Side-chain replacements in a minibinder against a DUF3261 protein

The site considered here, on a DUF3261 domain-containing protein from Leeia, posed a problem of mixed chemistry. Its strands and loops set leucine, valine and proline among acidic, basic and amide side chains, so that a binder had to cover apolar surface without stripping polar groups of water and leaving them unpaired. A script made replacements in a 91-residue helical minibinder, each time working from the running best. All structures and outcomes were computed, and no affinity was measured.

Target sequence: MRWCMMMMLTALLPACMSLPEHCSRLSISAHYCLSTQAGPAMDADGLTQVAHGDDRFQLLSRLQVSGPRMQLAGVSPLGQTLLKVDWDNGQLSVWQLDALKGKLPPALLPALMQLAFWPVEQVRRGLSDGVQLVEDAGGRRLMQDGQDVLRIQWQGSHPPYSRLRFELPAAGVIVDTRQLEEGNGP

Starting binder sequence: MDEQERKLRKRAERYLDDLVEELTIEDLKEEVYELMEYSEDLDPVIQRLYFYLISGNFEKAKEEAEKFDEDDREFYMRLVEAFRRKEERER

Folding the sequences together gives this model.
């Protein structure tokens, strides 16, 4: 009896629960899996604000893209490391402060970076079936069944853009990043 | 990855005065408290430093900040001084 129930539960759960570590849900029915293709080379610092319901936090972020490798680090303005991501050769390594684990899925921020910065053709390959992507001069929009899954708005003409806003309506998540110029030299 | 964190903390120095100016001392303490909420992940030195910032014990906070290596020490010493001055101004 217990053995049979355990086998039945195991057989049912993989279809509902199992996304690979390099995949992130955007809604109940839509997800994105990180691309192993090369992205635009960049080395960008930003001030990122994340809102989820009443939970708000901010971080200084550093994004490095070199070929297919993406590295993302996040530090609180108060100095505490919040997040370290290394995506290399199809392997995702994430460390995040325990206080964030219930508030920020580990693959979400790297997914948003690719969804904003990688070429449309490569991003489309990482999207689950039935998700449509439309791009215009001001951003990208992902839709499924007539509903917005993700809205991306940017300022500027090319990555990393001077400002980015990500809205995930199903999760009630907003991510807003403002790029910090090097030396912010004028 | 440690190099990227150090670069970000050096970057944070530029914005620390702006952050302190934007927030009240109570808001700053709440931000610190939120970082401490799951304290089992924090380095013990950082945990004590943050506790002393919230409690206003800036001498002890400075003692903890001095335990870091040169680049991080500079950041955390500035953080302690920023809290001290902010609390003094709002007194």
């Amino acid at each position: 009896m217990r053995w049979c129930m355990m086998m039945m539960l195991t057989a049912l759960l993989p279809a509902c629960m199992s996304l690979p570590e390099h995949c992130s849900r955007l809604s109940i029915s839509a997800h994105y899996c990180l691309s192993t293709q090369a992205g635009p080379a960049m080395d960008a610092d930003g001030l990122t604000q994340v809102a989820h319901g009443d939970d708000r936090f901010q971080l200084l972020s550093r994004l490095q893209v070199s070929g297919p490798r993406m590295q993302l680090a996040g530090v609180s303005p108060l100095g505490q490391t919040l997040l370290k991501v290394d995506w290399d050769n199809g392997q995702l390594s994430v460390w995040q402060l325990d206080a964030l684990k219930g508030k920020l899925p580990p693959a979400l921020l790297p997914a948003l970076m690719q969804l904003a910065f990688w070429p449309v053709e490569q991003v489309r390959r990482g999207l689950s079936d039935g998700v449509q992507l439309v791009e215009d001069a001001g951003g990208r929009r992902l839709m499924q069944d007539g509903q917005d899954v993700l809205r991306i708005q940017w300022q500027g003409s090319h990555p990393p853009y001077s400002r980015l806003r990500f809205e995930l309506p199903a999760a009630g998540v907003i991510v807003d990043t403002r790029q910090l110029e090097e030396g912010n030299g004028p | 990855m440690d190099e990227q964190e150090r670069k970000l903390r050096k970057r944070a120095e530029r914005y620390l005065d702006d952050l302190v100016e934007e927030l009240t001392i109570e808001d700053l303490k709440e931000e610190v408290y939120e970082l401490m909420e799951y304290s089992e992940d924090l380095d013990p030195v950082i945990q004590r430093l943050y506790f002393y910032l919230i409690s206003g014990n800036f001498e002890k906070a400075k003692e903890e900040a001095e335990k870091f290596d040169e680049d991080d020490r500079e950041f955390y010493m500035r953080l302690v001084e920023a809290f001290r001055r902010k609390e003094e101004r709002e007194r």

The first design combined R11K, A12L and D18E, and what these produced was tighter predicted binding. All three lay in the binder's first helix. Lys11 kept the salt bridge that Arg11 had made to the target's Asp45, while giving up the one to Glu182. Leu12 packed on the target's Pro77, which alanine had only grazed, and Glu18, one methylene longer than aspartate, reached a salt bridge with the target's Arg178. Added apolar burial and the new ion pair may both have helped. This design became the running best.

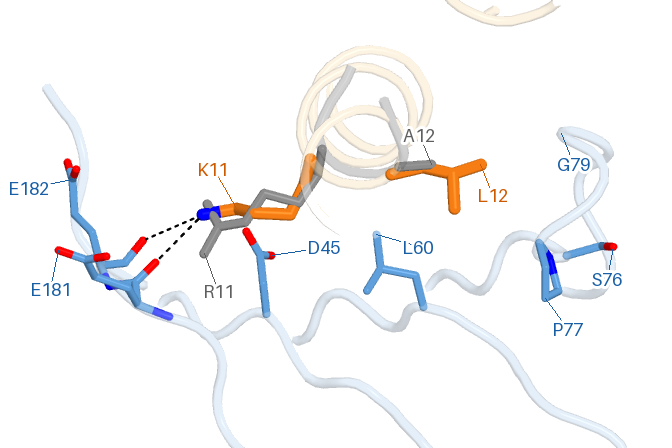
R11K and A12L near the target's Asp45, Leu60, Pro77 and Glu182, with old side chains gray, new ones orange and target residues blue. Each close-up shows one of several predicted models, with close polar atoms joined by dashes; the discussion ignores those that don't recur across predictions.

Introducing E22D and L23M, in the loop after the first helix, raised the predicted affinity. The shorter Asp22 lost a hydrogen bond to the target's Gln49, and Met23 lay against the target's Gln58 as leucine had. These contacts did not explain the gain, although elsewhere the binder's Leu12 moved from Pro77 to Leu60 of the target, and its Leu19 gained contact with Leu59. Both replacements were carried forward.

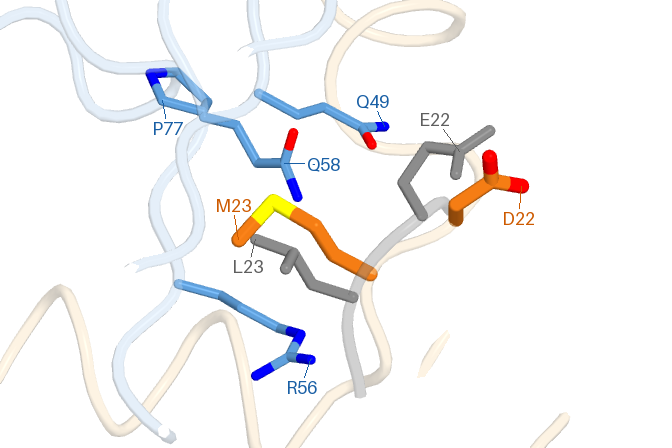
E22D and L23M beside the target's Gln49 and Gln58.

For the design with L35I and R85E, the computed verdict was an improved binder. Ile35, in the second helix, rested on the target's Leu78 and Gln80 just as leucine had, and position 85, in the fifth helix, had no steady target contact before or after. A closer fit of the branched side chain or the altered charge could have contributed, but the contacts left the cause open. This design became the running best.

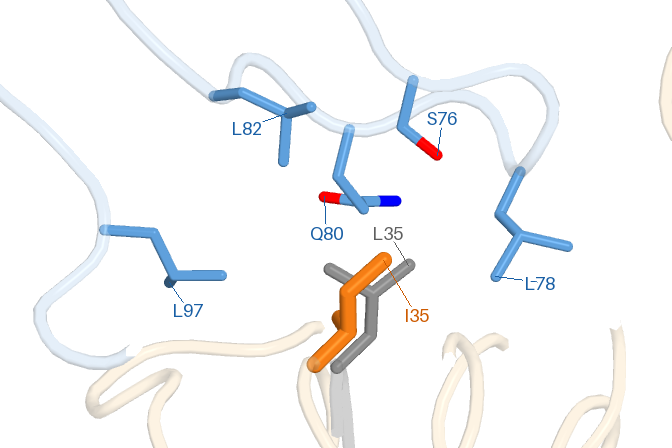
L35I with the target's Leu78 and Gln80.

Predicted affinity following D27E and Y50V turned out far lower, and no binding pose could be assigned with confidence. The binder's Asp27 had made no steady target contact. Its Tyr50, in the third helix, had packed on the target's Leu78 and Gln80, hydrogen bonding to the backbone of the former and also to the latter. Valine has neither the reach nor the hydroxyl for this, which made Y50V the likelier cause. The running best was retained.

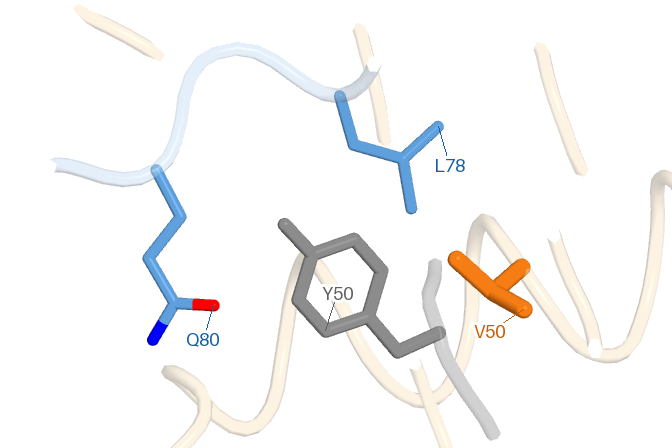
Y50V beside the target's Leu78 and Gln80.

What D27E, I46L and A82L produced together was weaker predicted binding, and they were discarded. Binder positions 27 and 82 had no steady target contact in either form, and position 46, in the third helix, only brushed the target's Gln80. The binder's Leu42 and Tyr50, however, stopped packing on Gln80, suggesting an indirect disturbance through the helical bundle. A pose was still obtained, so D27E was unlikely to account by itself for the previous loss of one.

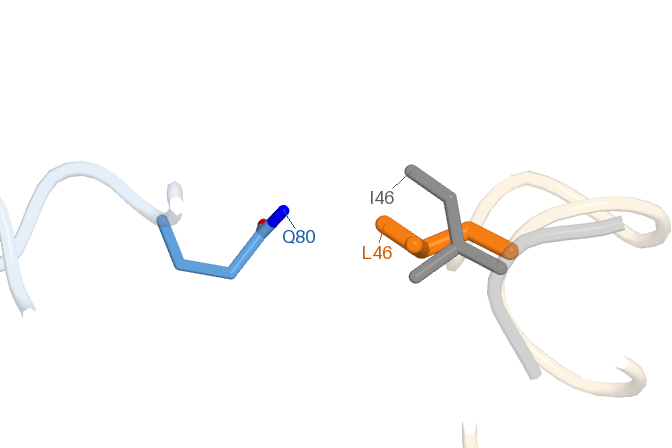
I46L near the target's Gln80.

Introducing L8Y, M23V and V32Y sharply lowered the predicted affinity and left the pose uncertain, so none was kept. The binder's Leu8 had nestled against the target's strands at Leu60, Ser61, Arg62, Ala73, Gly74 and Val75, while its Met23 had touched Gln58 and its Val32 had touched Leu78. Tyrosine may have been too bulky in place of either leucine or valine, though the three effects could not be separated.

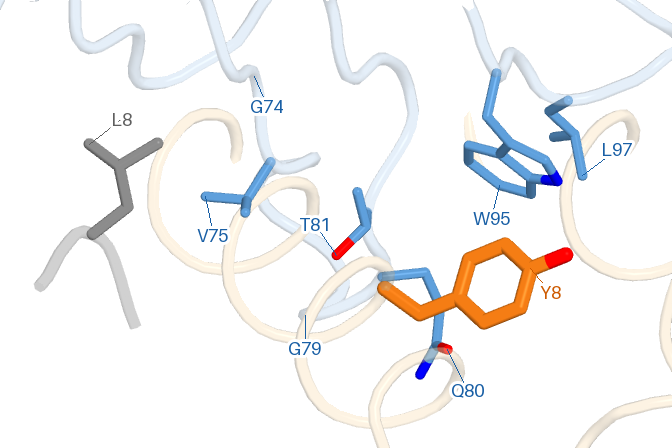
L8Y laid onto the earlier design's pose, near the target's Gly74, Val75 and Thr81.

For I46L with Y50V, the computed verdict was a severely impaired binder, without a reliable pose, and the running best stood. Ile46 had been marginal to the interface, whereas Tyr50 had gripped the target's Leu78 and Gln80. Both designs containing Y50V had now lost their pose, while each companion replacement had appeared in a design that kept one. This pointed to the tyrosine, although it was never replaced alone.

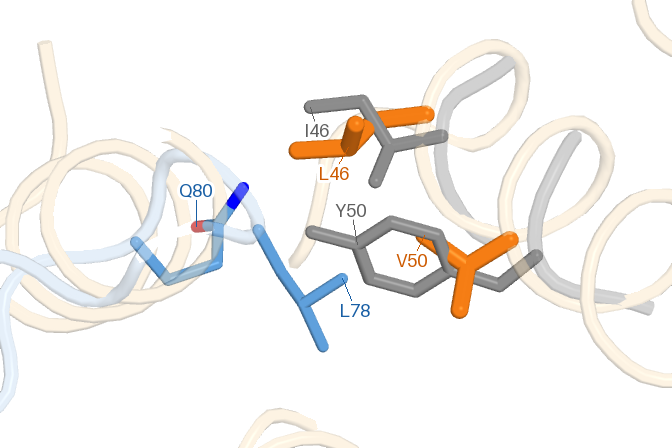
Y50V and I46L laid onto the earlier design's pose, with the target's Leu78 and Gln80.

Predicted affinity following L12G, E34L and I35Y turned out lower. Gly12 scarcely met the target's Leu60, where leucine had covered both Leu60 and Val75, and glycine also tends to destabilize a helix. Leu34 exchanged a salt bridge with the target's Lys103 for contact with Ala99. Tyr35 kept the target's Gln80 and reached Leu97 but left Leu78. Each replacement thus surrendered an interaction that may have mattered, and none was carried forward.

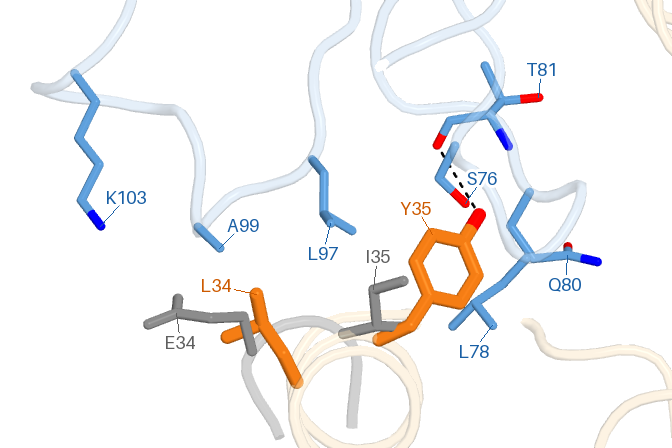
I35Y and E34L with the target's Leu78, Gln80, Leu97, Ala99 and Lys103.

What Q4E, L8F and K11S, all in the first helix, produced was much weaker predicted binding. Gln4 had hydrogen bonded to the target's Arg62 and Gln64, but Glu4 made no steady contact, despite a charge complementary to arginine. Phe8 kept most of leucine's neighbors but lost the target's Leu60. Ser11 hydrogen bonded to the target's Arg62 instead of pairing with Asp45. Changed contacts further along suggested that the helix had been reseated, and the design was set aside.

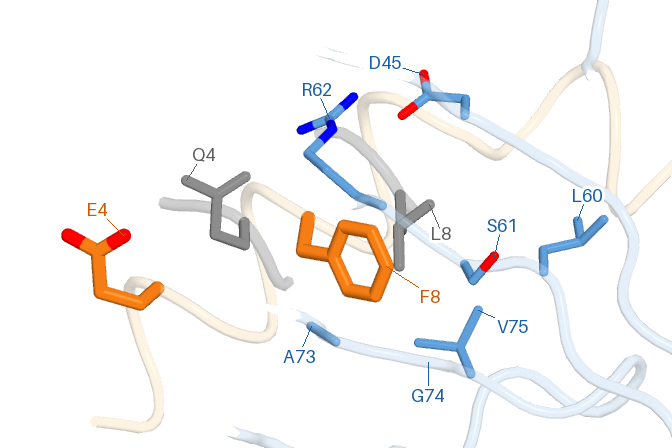
L8F and Q4E with the target's Leu60, Arg62, Ala73, Gly74 and Val75.

Introducing R9L and K11A lowered the predicted affinity. The binder's Arg9 had hydrogen bonded to the target's Thr81 and to the backbone of Gly79, whereas leucine could only rest against Gly79. Ala11 had no charge with which to maintain the salt bridge to the target's Asp45. A new ion pair between the binder's Asp2 and the target's Lys84 apparently did not compensate, and the running best was unchanged.

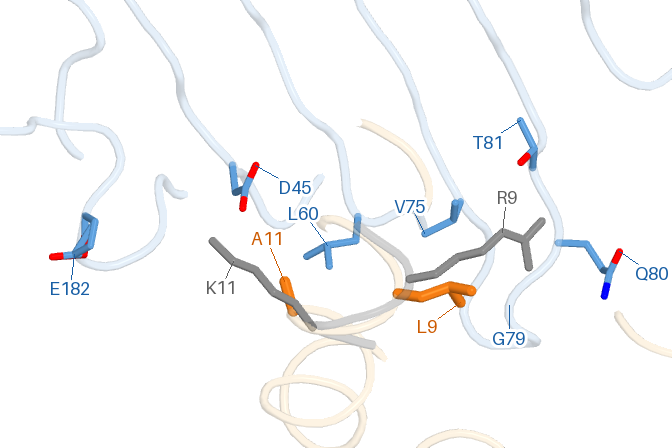
K11A and R9L with the target's Asp45, Gly79 and Thr81.

For R14N with M23F, the computed verdict was a greatly impaired binder, and neither was adopted. The short, neutral Asn14 lost the salt bridge that arginine had made from the first helix to the target's Glu182. Phe23 still packed on the target's Gln58, but the binder's Gln4 and Lys7 each lost an interaction with the target's Arg62. The missing ion pair, or a shift imposed by the larger ring, could have been responsible.

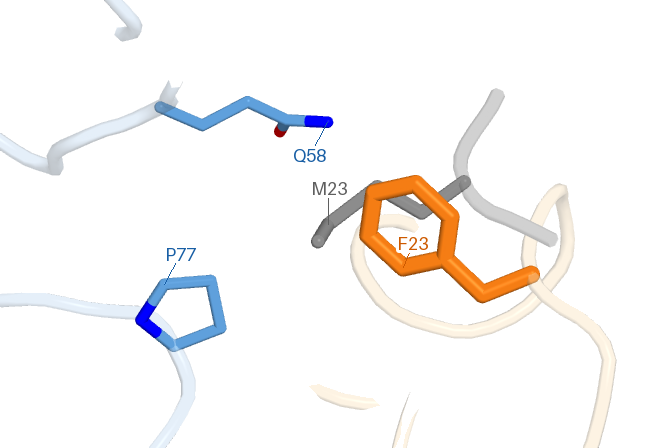
M23F with the target's Gln58 and Pro77.

Predicted affinity following E5Q and L12H turned out essentially unchanged. Gln5 lost the hydrogen bond to the target's Thr81 and the salt bridge to Lys84 that glutamate had made. His12 kept contact with the target's Leu60, exchanged Val75 for Pro77, and hydrogen bonded to the backbone of Ser76 and Pro77. The gains may have offset the losses, or neither replacement may have mattered much. The running best was kept.

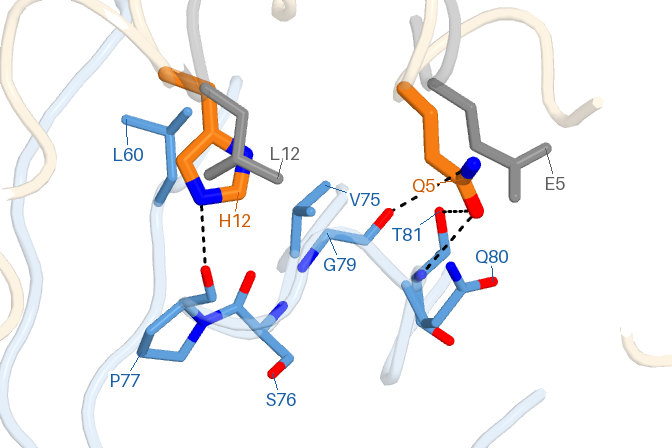
L12H and E5Q with the target's Leu60, Ser76, Pro77 and Thr81.

What L12Q and T24D produced was weaker predicted binding, and they too were left behind. Gln12 touched the target's Val75 but lost Leu60, and formed none of the backbone hydrogen bonds seen with histidine. Position 24, in a binder loop, had no steady target contact in either form. An unpaired amide on apolar surface was a plausible cause, though the salt bridge from the binder's Arg14 to the target's Glu182 also disappeared.

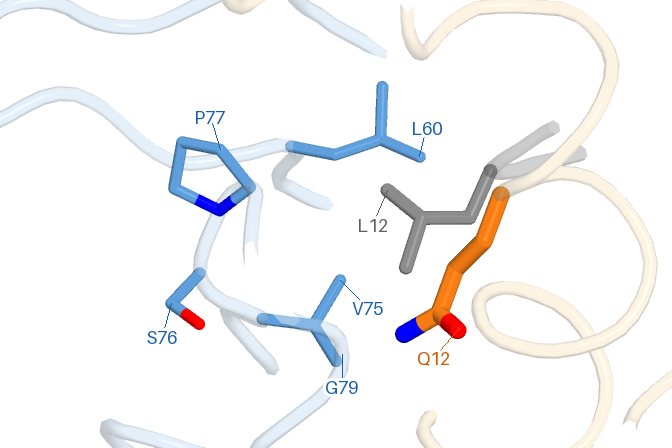
L12Q with the target's Leu60, Val75 and Pro77.

Introducing Y15F and I35T greatly lowered the predicted affinity, with no trustworthy pose remaining, and the running best stood. The binder's Tyr15 had packed on the target's Leu180, and its Ile35 on Leu78 and Gln80. Phenylalanine preserved the ring and removed a hydroxyl with no evident target partner, while threonine put a smaller, polar group where it would face leucine. I35T therefore seemed the more damaging, although this remained an inference.

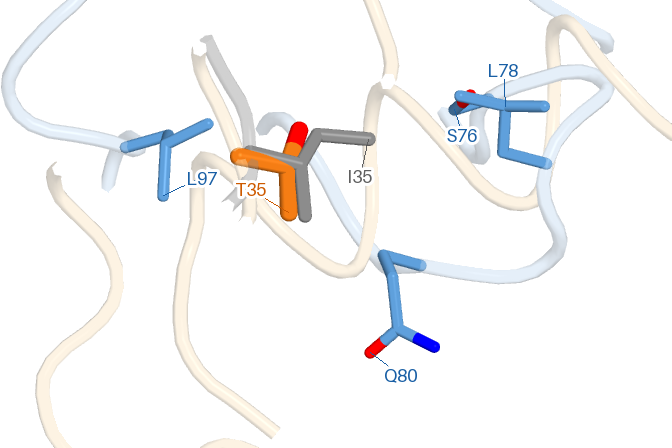
I35T laid onto the earlier design's pose, with the target's Leu78 and Gln80.

For D2Q, L8V and L79V, the computed verdict was a strongly impaired binder, and they were not retained. The shorter Val8 no longer reached the target's Ala73 and Gly74. The binder's Val79, in the fifth helix, only skimmed the target's Leu78, on which leucine had packed, and Gln2 lost a slight contact with the target's Lys84. Shortening two apolar side chains probably loosened both patches.

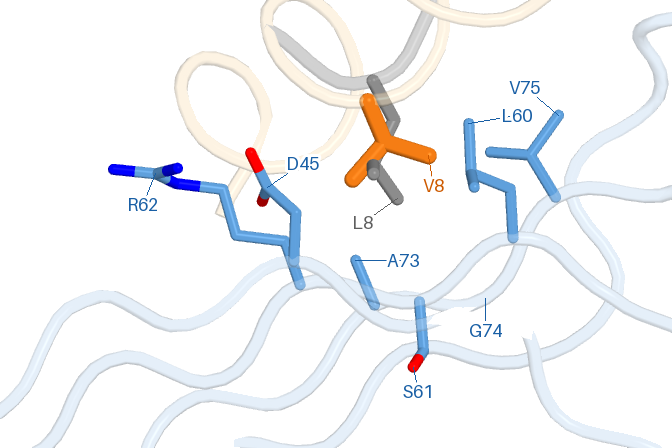
L8V with the target's Leu60, Arg62, Ala73, Gly74 and Val75.

The best design overall was the third, carrying R11K, A12L, D18E, E22D, L23M, L35I and R85E. It was predicted to bind far better than the starting design, with a confidently modelled interface.

Final binder sequence: MDEQERKLRKKLERYLDELVEDMTIEDLKEEVYEIMEYSEDLDPVIQRLYFYLISGNFEKAKEEAEKFDEDDREFYMRLVEAFREKEERER

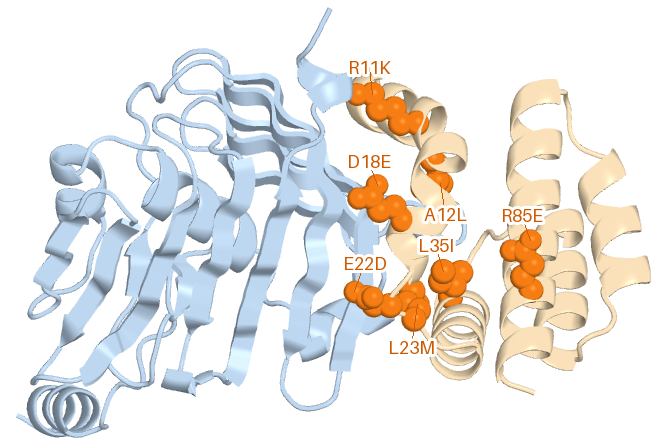
The whole final complex, with the target pale blue, the binder pale orange and side chains that differ from the start as orange spheres.

The predictions favored a binder that covered two apolar patches, with the caveat that every replacement was tested in company. On the target's strands, around Leu60 and Ala73 to Val75, they favored leucine at binder position 8, since designs with either larger or smaller residues there fared much worse. Position 12 suited a side chain that packed on the target's Leu60, as leucine and histidine did and glycine and glutamine did not. Around the target's Leu78 and Gln80, they favored a medium aliphatic residue such as isoleucine at binder position 35, leucine at 79 and, most clearly, tyrosine at 50, which supplied both packing and hydrogen bonds.

At the margins, the predictions favored polar residues long enough to reach a partner: the binder's Gln4 to the target's Arg62 and Gln64, Arg9 to Gly79 and Thr81, Lys11 to Asp45, Arg14 to Glu182, and Glu18 to Arg178. The salt bridge from the binder's Glu5 appeared more dispensable. The changes to avoid, by the same predictions, were removing the basic residues of the first helix, shortening the side chains around the target's Leu78, and putting aromatic rings where the binder's Leu8, Met23 or Ile35 already fitted.